Client: What is the target, and where does the antibody sit?

Consultant: It is a helix-turn-helix domain-containing protein from Brevundimonas sp., possibly just one domain. The site spans several helices and adjoining loops. None of these binders has been made or assayed, so structures and outcomes alike are predictions.

Client: The target sequence is: MHFRPAANDVLVAEDLAFVQWFGVSAGRARVLSMLWRAQGEIVSASCFGLSRRSVYVYVSELRMALDPGAIHTRSKSGYALTQSGLDECRAALGAMHRWWSSEAAESRSLAA

The starting antibody Fv is: VH: QVQLQQSGAELVRPGTSVKISCKASGYTPPRFRAGWVKQRPGHGLEWIGDINLGGGYTNYNEKFKGKATLTADTSSSTAYMQLSSLTSEDSAVYFCATYFLGNQYWGQGTTLTVSS VL: DIQMTQSSSSFSVSLGDRTTITCKASEDIEFALAWFQQKPGNAPRLLISGADDLETGVPSRFSGSGSGKDYTLSITSLQTEDVATYYCQQFGGYSRTFGGGTKLEIK

The predicted pose of the binder on its target:
Amino acid sequence: MHFRPAANDVLVAEDLAFVQWFGVSAGRARVLSMLWRAQGEIVSASCFGLSRRSVYVYVSELRMALDPGAIHTRSKSGYALTQSGLDECRAALGAMHRWWSSEAAESRSLAA
Amino acid sequence: QVQLQQSGAELVRPGTSVKISCKASGYTPPRFRAGWVKQRPGHGLEWIGDINLGGGYTNYNEKFKGKATLTADTSSSTAYMQLSSLTSEDSAVYFCATYFLGNQYWGQGTTLTVSS
Amino acid sequence: DIQMTQSSSSFSVSLGDRTTITCKASEDIEFALAWFQQKPGNAPRLLISGADDLETGVPSRFSGSGSGKDYTLSITSLQTEDVATYYCQQFGGYSRTFGGGTKLEIK
């Protein structure tokens, strides 16, 4: 199966890694990437470009995909990755980088 | 369609160990996450822990530390749970489950009976 | 860690009736709440995530609501296939804690 970002989707490498590692949709990966980029700082619910209700749903599903306690709610206004959530995302990014590097090497070997 | 297939029923003696498997099929992931749940009659559902096959992460319910050991084999997309020092309280149905692309998938359950 | 209480262990209901099942968390879980259905001999089935987000393939007669510590699952127009045990689960803390379950029975 070949993953390719949608033509109108601004996916960064982190979003793709989170889609593939956690098995979440691009929208959920985008929310997780924003939490990851904030490095444990609070991200306001309004920053996701979603209705408040949609943010609740997306964060809830991320909590299912990640380990317990990875995302804390900070008052009614925002969310932050905990240290364990940051560690999990860091591990995911490292593992996906290694996996893609291994896949690329395998492709070059087959082409030779 | 993702499917989880668990190993068959086990009948074992107290004080021994058992290893239950959960094999995923129906996708080609760089990662497979398995959660484990215990169900005894009259006690409902208890979360045991989670394991990520590709990253080696485990996260345990404190109640099951020392009882359960979660491992995985990424090449076969198979998660394992070993239960040690078995007693009659370990007699239960054990489920594995995963979340993938907006859906949750469960294995069929493995019945463990610990009997002298 | 966060404890989940389902105050009723069983209900007797009539076909076609509306019923509700409640779940209370020991701490505010901010919608990190799922509802599961389990029929005898089967694995649990996820019905609702995020307190009110109905999962794909789940009939629209199921709905969820609540906030903070208090959550409900509603079933309108009860069908025979809805006879099951229902569990809530929180995933807002350091573990995934289930409620004790509520069994629906037919009168």

Consultant: Numbering runs sequentially along each chain. Binder residues are marked heavy or light, and unmarked ones are the target's. Each step is compared with the template, the best design so far.

Client: What do heavy R33D and light F31L do?

Consultant: They bring a large predicted loss, with no reliable binding arrangement. Heavy R33 had a salt bridge to D67 and hydrogen bonds to the A65 and L66 backbone, while light F31 lay against Y56. Aspartate may repel D67, but the mutations aren't separated.

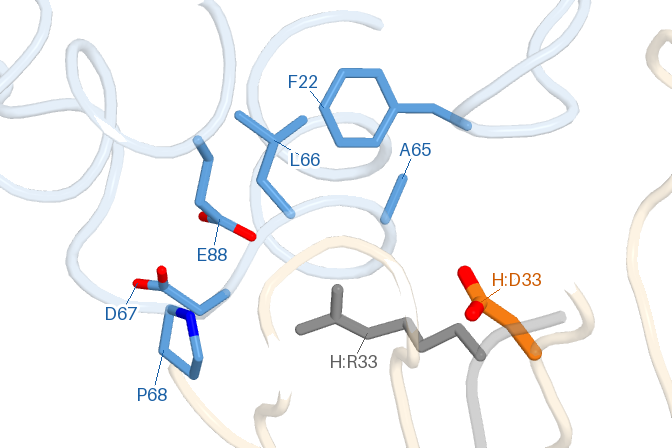
Heavy R33D near A65, L66 and D67, with the old side chain gray, the new orange and target residues blue. Throughout, dashed lines are the polar contacts of just the one model drawn; only those that persist from model to model count as bonds in the text.

Client: And heavy R33W alone?

Consultant: It is expected to reduce affinity, again without a settled arrangement. Tryptophan is large but uncharged, so this CDR-H1 position probably needs arginine's charge and reach.

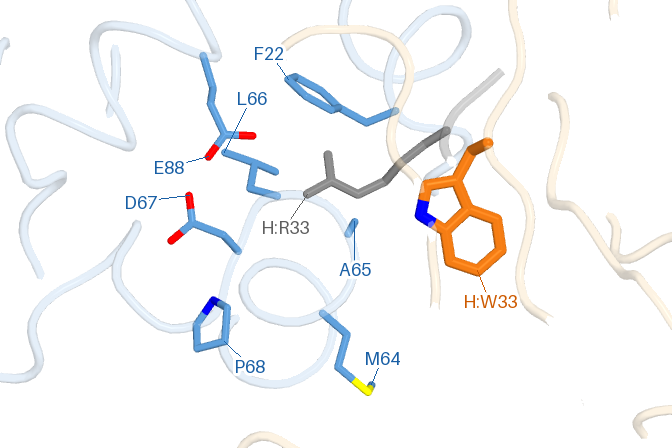
Heavy R33W near A65, L66 and D67.

Client: What about heavy Y99R with light F31Q, A32L and G93S?

Consultant: That scores far below the template, and its placement is uncertain. Heavy Y99 covered M64 and A65, and light F31 met Y56. Losing both rings may matter, as may crowding from the other two mutations.

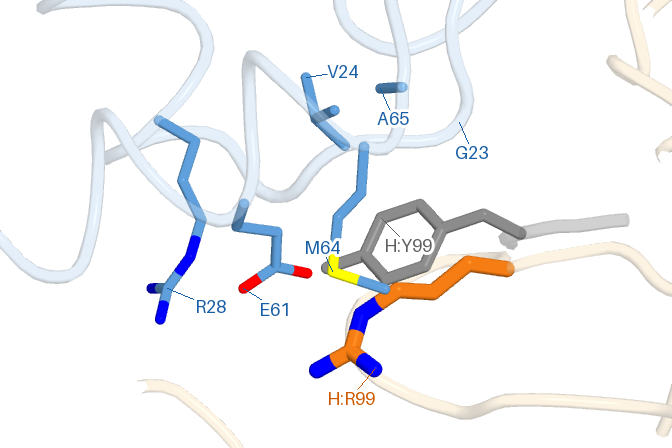
Heavy Y99R near M64 and A65.

Client: Light G93S and R96I, in CDR-L3?

Consultant: They are predicted to weaken binding and leave the new contacts unclear. Light G93 bonded to G69 backbone to backbone, and light R96 to the R63 and L66 backbone. Isoleucine's side chain cannot donate hydrogen bonds, though either mutation could be responsible.

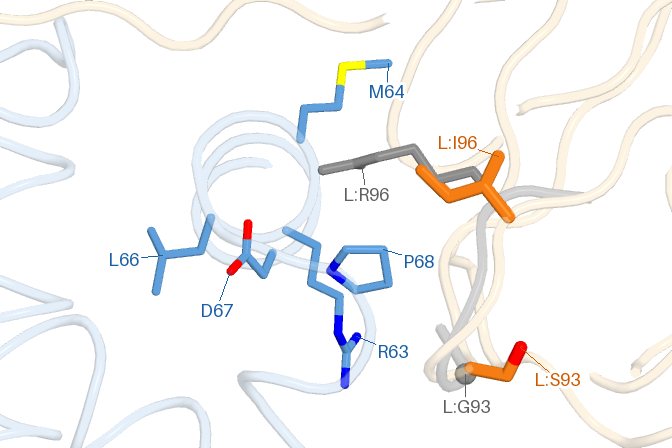
Light R96I and G93S near R63, L66 and P68, laid onto the earlier pose.

Client: Heavy R31L with light D52S, G92P and R96A?

Consultant: The set is far inferior by the score, with no dependable arrangement. It alters heavy R31 beside W21 and F22, and removes light D52's salt bridge to R53 and light R96's hydrogen bonding side chain. Proline may also strain CDR-L3.

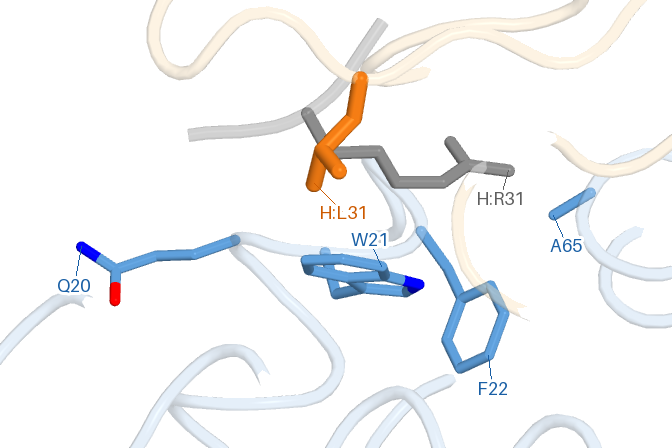
Heavy R31L near W21 and F22.

Client: How does light S49G fare?

Consultant: It is a predicted loss, with no clear placement. This framework serine rested against M64, and glycine may leave a gap or loosen the adjoining loop.

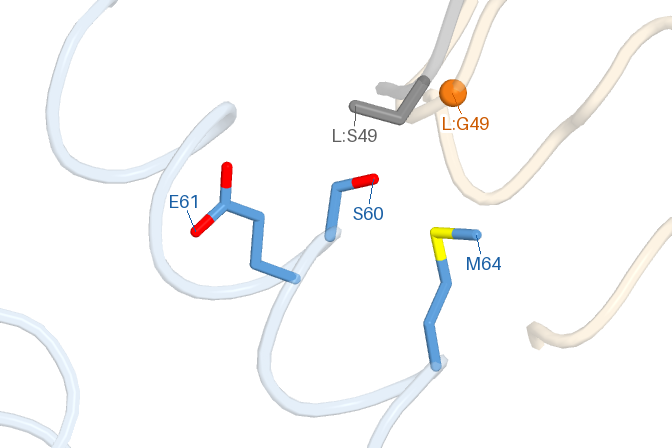
Light S49G near M64.

Client: And heavy R31S?

Consultant: It is expected to enhance affinity and becomes the template. Serine gives up arginine's contact with F22 but still touches W21 and bonds to its backbone, while heavy P29 gains contact with W99. A small side chain may let CDR-H1 settle against this aromatic patch.

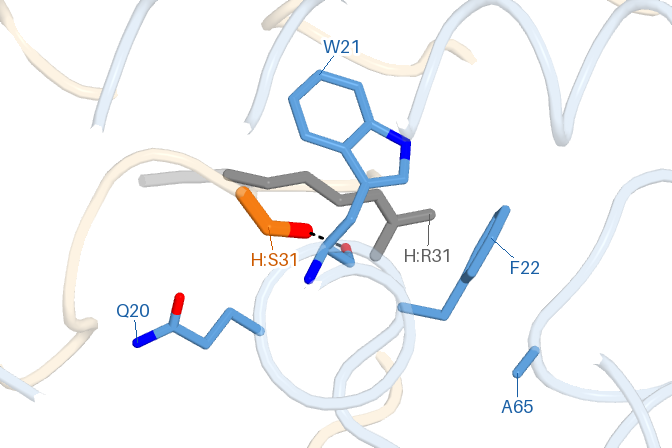
Heavy R31S near W21 and F22.

Client: Heavy L101I with light A32N?

Consultant: The pair scores below the template. Heavy I101 keeps the backbone bond to G23 and light N32 adds a hydrogen bond to R63, but heavy P29 leaves W99. These contacts don't clearly explain the decline.

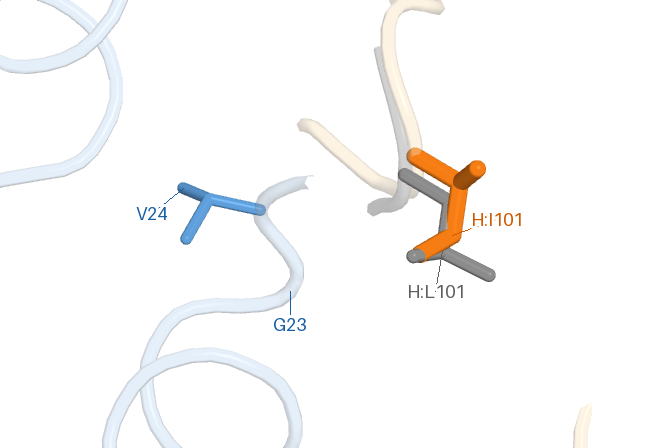
Heavy L101I near G23 and V24.

Client: Heavy N52S and G102D, with light E30K and R96Y?

Consultant: Predicted binding is about unchanged, so the template stays. The antibody shifts, and heavy D102 gains a salt bridge to R28 and a hydrogen bond to S25. Heavy S52 loses W21, light K30 moves from T73 to Y56, and light Y96 trades backbone bonds for contact with M64. Gains and losses may cancel.

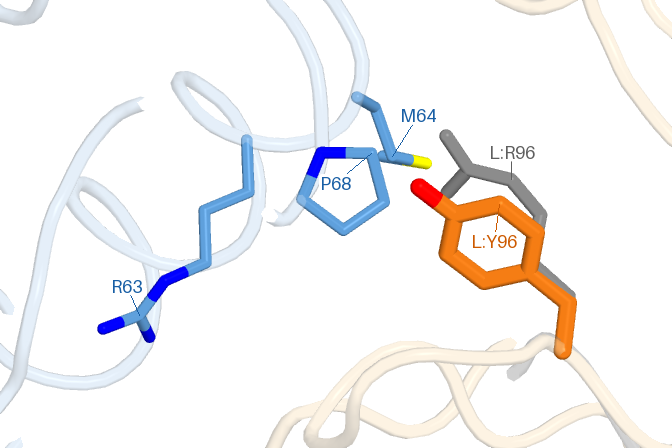
Light R96Y near R63, M64 and P68, with the old binder laid onto the new pose.

Client: Heavy G55S and G102D, with light F31Y and D52E?

Consultant: They give a predicted gain, and all four carry forward. Where glycine offered little, heavy D102 in CDR-H3 again engages R28 and S25, despite the nearby negative E61. Light Y31 and E52 preserve the Y56 and R53 contacts, and heavy S55 has no consistent partner. The new salt bridge plausibly helps, but isn't isolated.

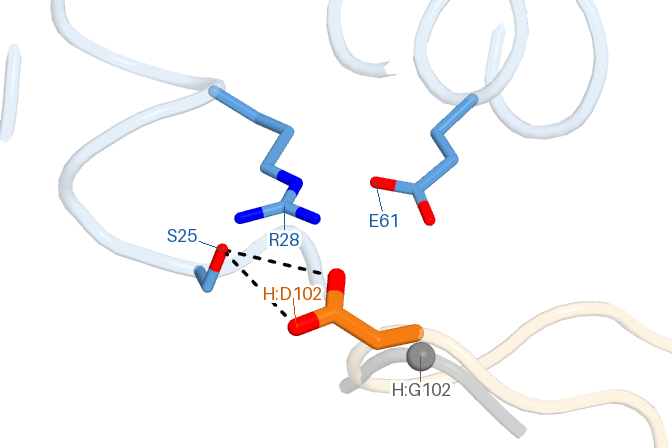
Heavy G102D near S25, R28 and E61.

Client: What does heavy Y27N do?

Consultant: It is predicted to weaken binding. Tyrosine only grazed Q20, yet with asparagine, heavy L101 loses V24 and heavy D102 loses S25. The ring may support the binder's loops indirectly.

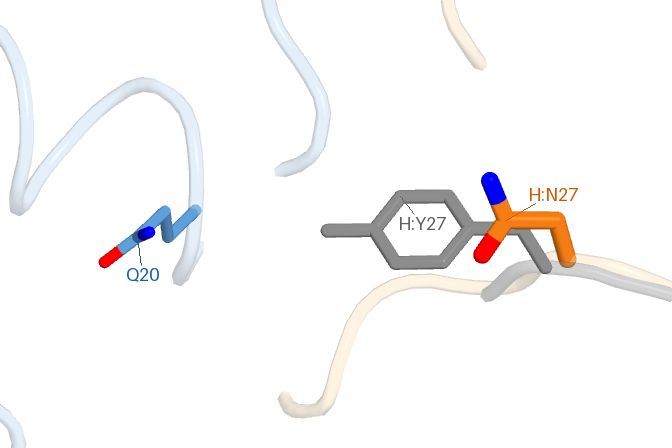
Heavy Y27N near Q20.

Client: Heavy P30N and R33H, with light L33N and E52Y?

Consultant: They are expected to reduce affinity sharply. Heavy H33 bonds to the target backbone but lacks arginine's salt bridges to D67 and E88. Light Y52 touches R53 without pairing charges, while heavy N30 still meets W21. The lost salt bridges are likely contributors.

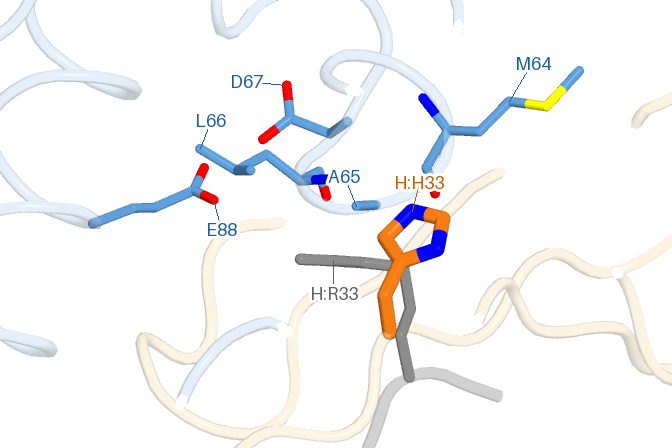
Heavy R33H near D67 and E88.

Client: Heavy Y27W, S31N and F100Y, with light Y31I?

Consultant: That scores about level and isn't kept. Heavy N31 and Y100 retain W21 and G23, and heavy W27 has no steady partner. Light I31 keeps Y56 and adds V57 and S60, while heavy D102 loses S25.

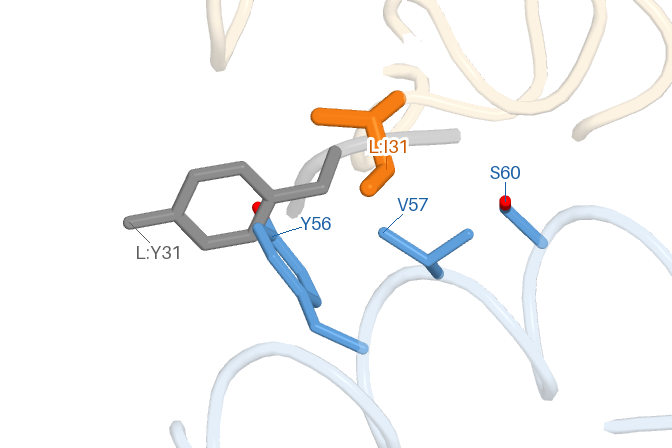
Light Y31I near Y56, V57 and S60.

Client: Heavy G54Y and light E30Y?

Consultant: The pair is superior by the score and becomes the template. Heavy Y54 lies against W21, which glycine hardly reached, and light Y30 meets Y56 instead of T73 and S75. The antibody shifts, and heavy N52 gains a hydrogen bond to D67. Pairing aromatic rings may help, though neither mutation appears alone.

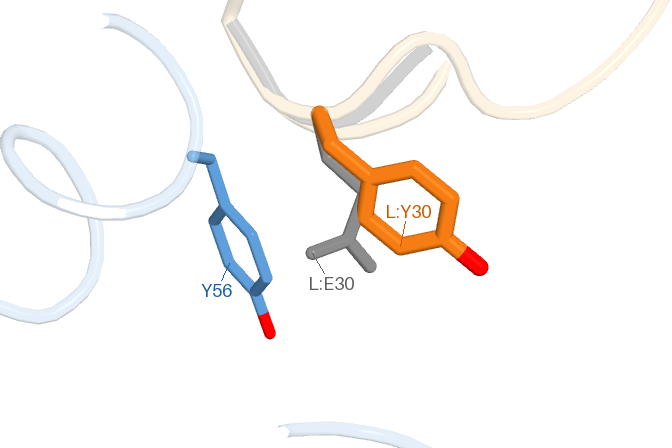
Light E30Y near Y56, with the old binder laid onto the new pose.

Client: Heavy N52Q and L101V?

Consultant: They cause a large predicted loss. Heavy Q52 lets go of D67, and heavy V101 loses leucine's backbone bond to G23 and its packing against G23 and V24. The antibody moves, suggesting that side-chain length matters at one or both positions.

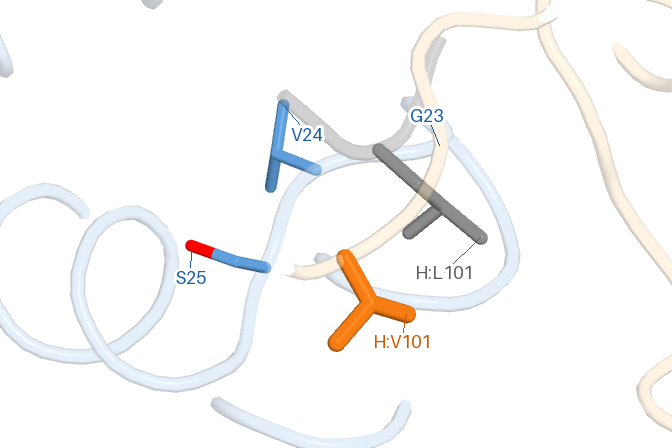
Heavy L101V near G23, V24 and S25.

Client: And heavy P29F?

Consultant: It scores below the template. Proline sat against F22 and G23, whereas phenylalanine reaches L16 and Q20. Its bulk seems to displace CDR-H1, since heavy P30 and S31 both lose W21.

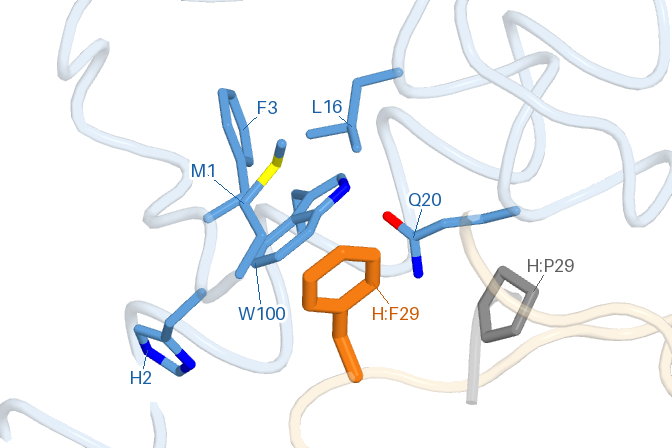
Heavy P29F near L16 and Q20, with the old binder laid onto the new pose.

Client: Heavy P29V, S31N and D102N, with light D53S?

Consultant: Predicted affinity holds roughly steady, and the template stays. In a shifted arrangement, heavy V29 meets W21 and M96, and heavy N31 bonds to W21. Salt bridges to R28 and R53 go, but heavy N102 bonds to G23 and light S53 to E61, perhaps compensating.

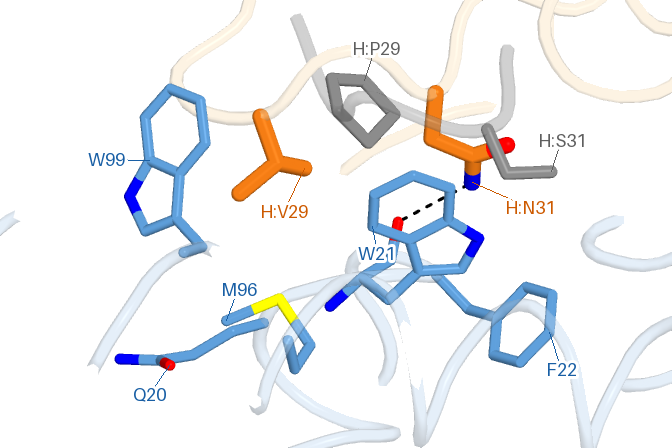
Heavy P29V and S31N near W21 and M96, with the old binder laid onto the new pose.

Client: What about heavy L101Q?

Consultant: It is predicted to weaken binding greatly. Glutamine still touches G23 but loses the backbone bond and V24, and CDR-H1 contacts go as the antibody shifts. With the isoleucine and valine variants, this suggests that both leucine's shape and its nonpolar character matter.

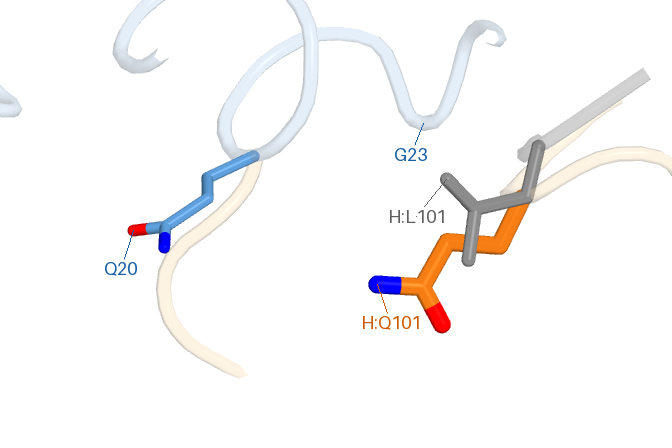
Heavy L101Q near Q20 and G23, with the old binder laid onto the new pose.

Client: Which design is best overall?

Consultant: The one carrying heavy R31S, G54Y, G55S and G102D, with light E30Y, F31Y and D52E. It scores far above the start, and its interface is confidently predicted.

Its sequence is: VH: QVQLQQSGAELVRPGTSVKISCKASGYTPPSFRAGWVKQRPGHGLEWIGDINLYSGYTNYNEKFKGKATLTADTSSSTAYMQLSSLTSEDSAVYFCATYFLDNQYWGQGTTLTVSS VL: DIQMTQSSSSFSVSLGDRTTITCKASEDIYYALAWFQQKPGNAPRLLISGAEDLETGVPSRFSGSGSGKDYTLSITSLQTEDVATYYCQQFGGYSRTFGGGTKLEIK

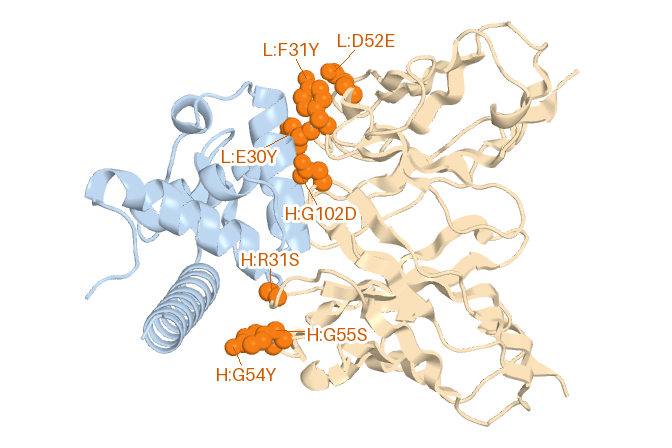
The final complex, with the target pale blue, the binder pale orange and side chains that differ from the start as orange spheres.

Client: So what does this target want?

Consultant: Along W21 to V24, the predictions favor compact residues at heavy 29 and 31 and leucine at heavy 101. They favor arginine at heavy 33 facing D67, supported by hydrogen bonds from heavy N52 and S55. Around M64, they favor keeping light S49 and the rings of heavy Y99 and light F91.

With support only from combined mutations, they also favor tyrosines at heavy 54 against W21 and light 30 and 31 against Y56, plus acids at heavy 102 for R28 and light 52 for R53. They argue against losing heavy 33's positive charge, a bulky ring at heavy 29, glutamine at heavy 101, asparagine at heavy 27 and glycine at light 49.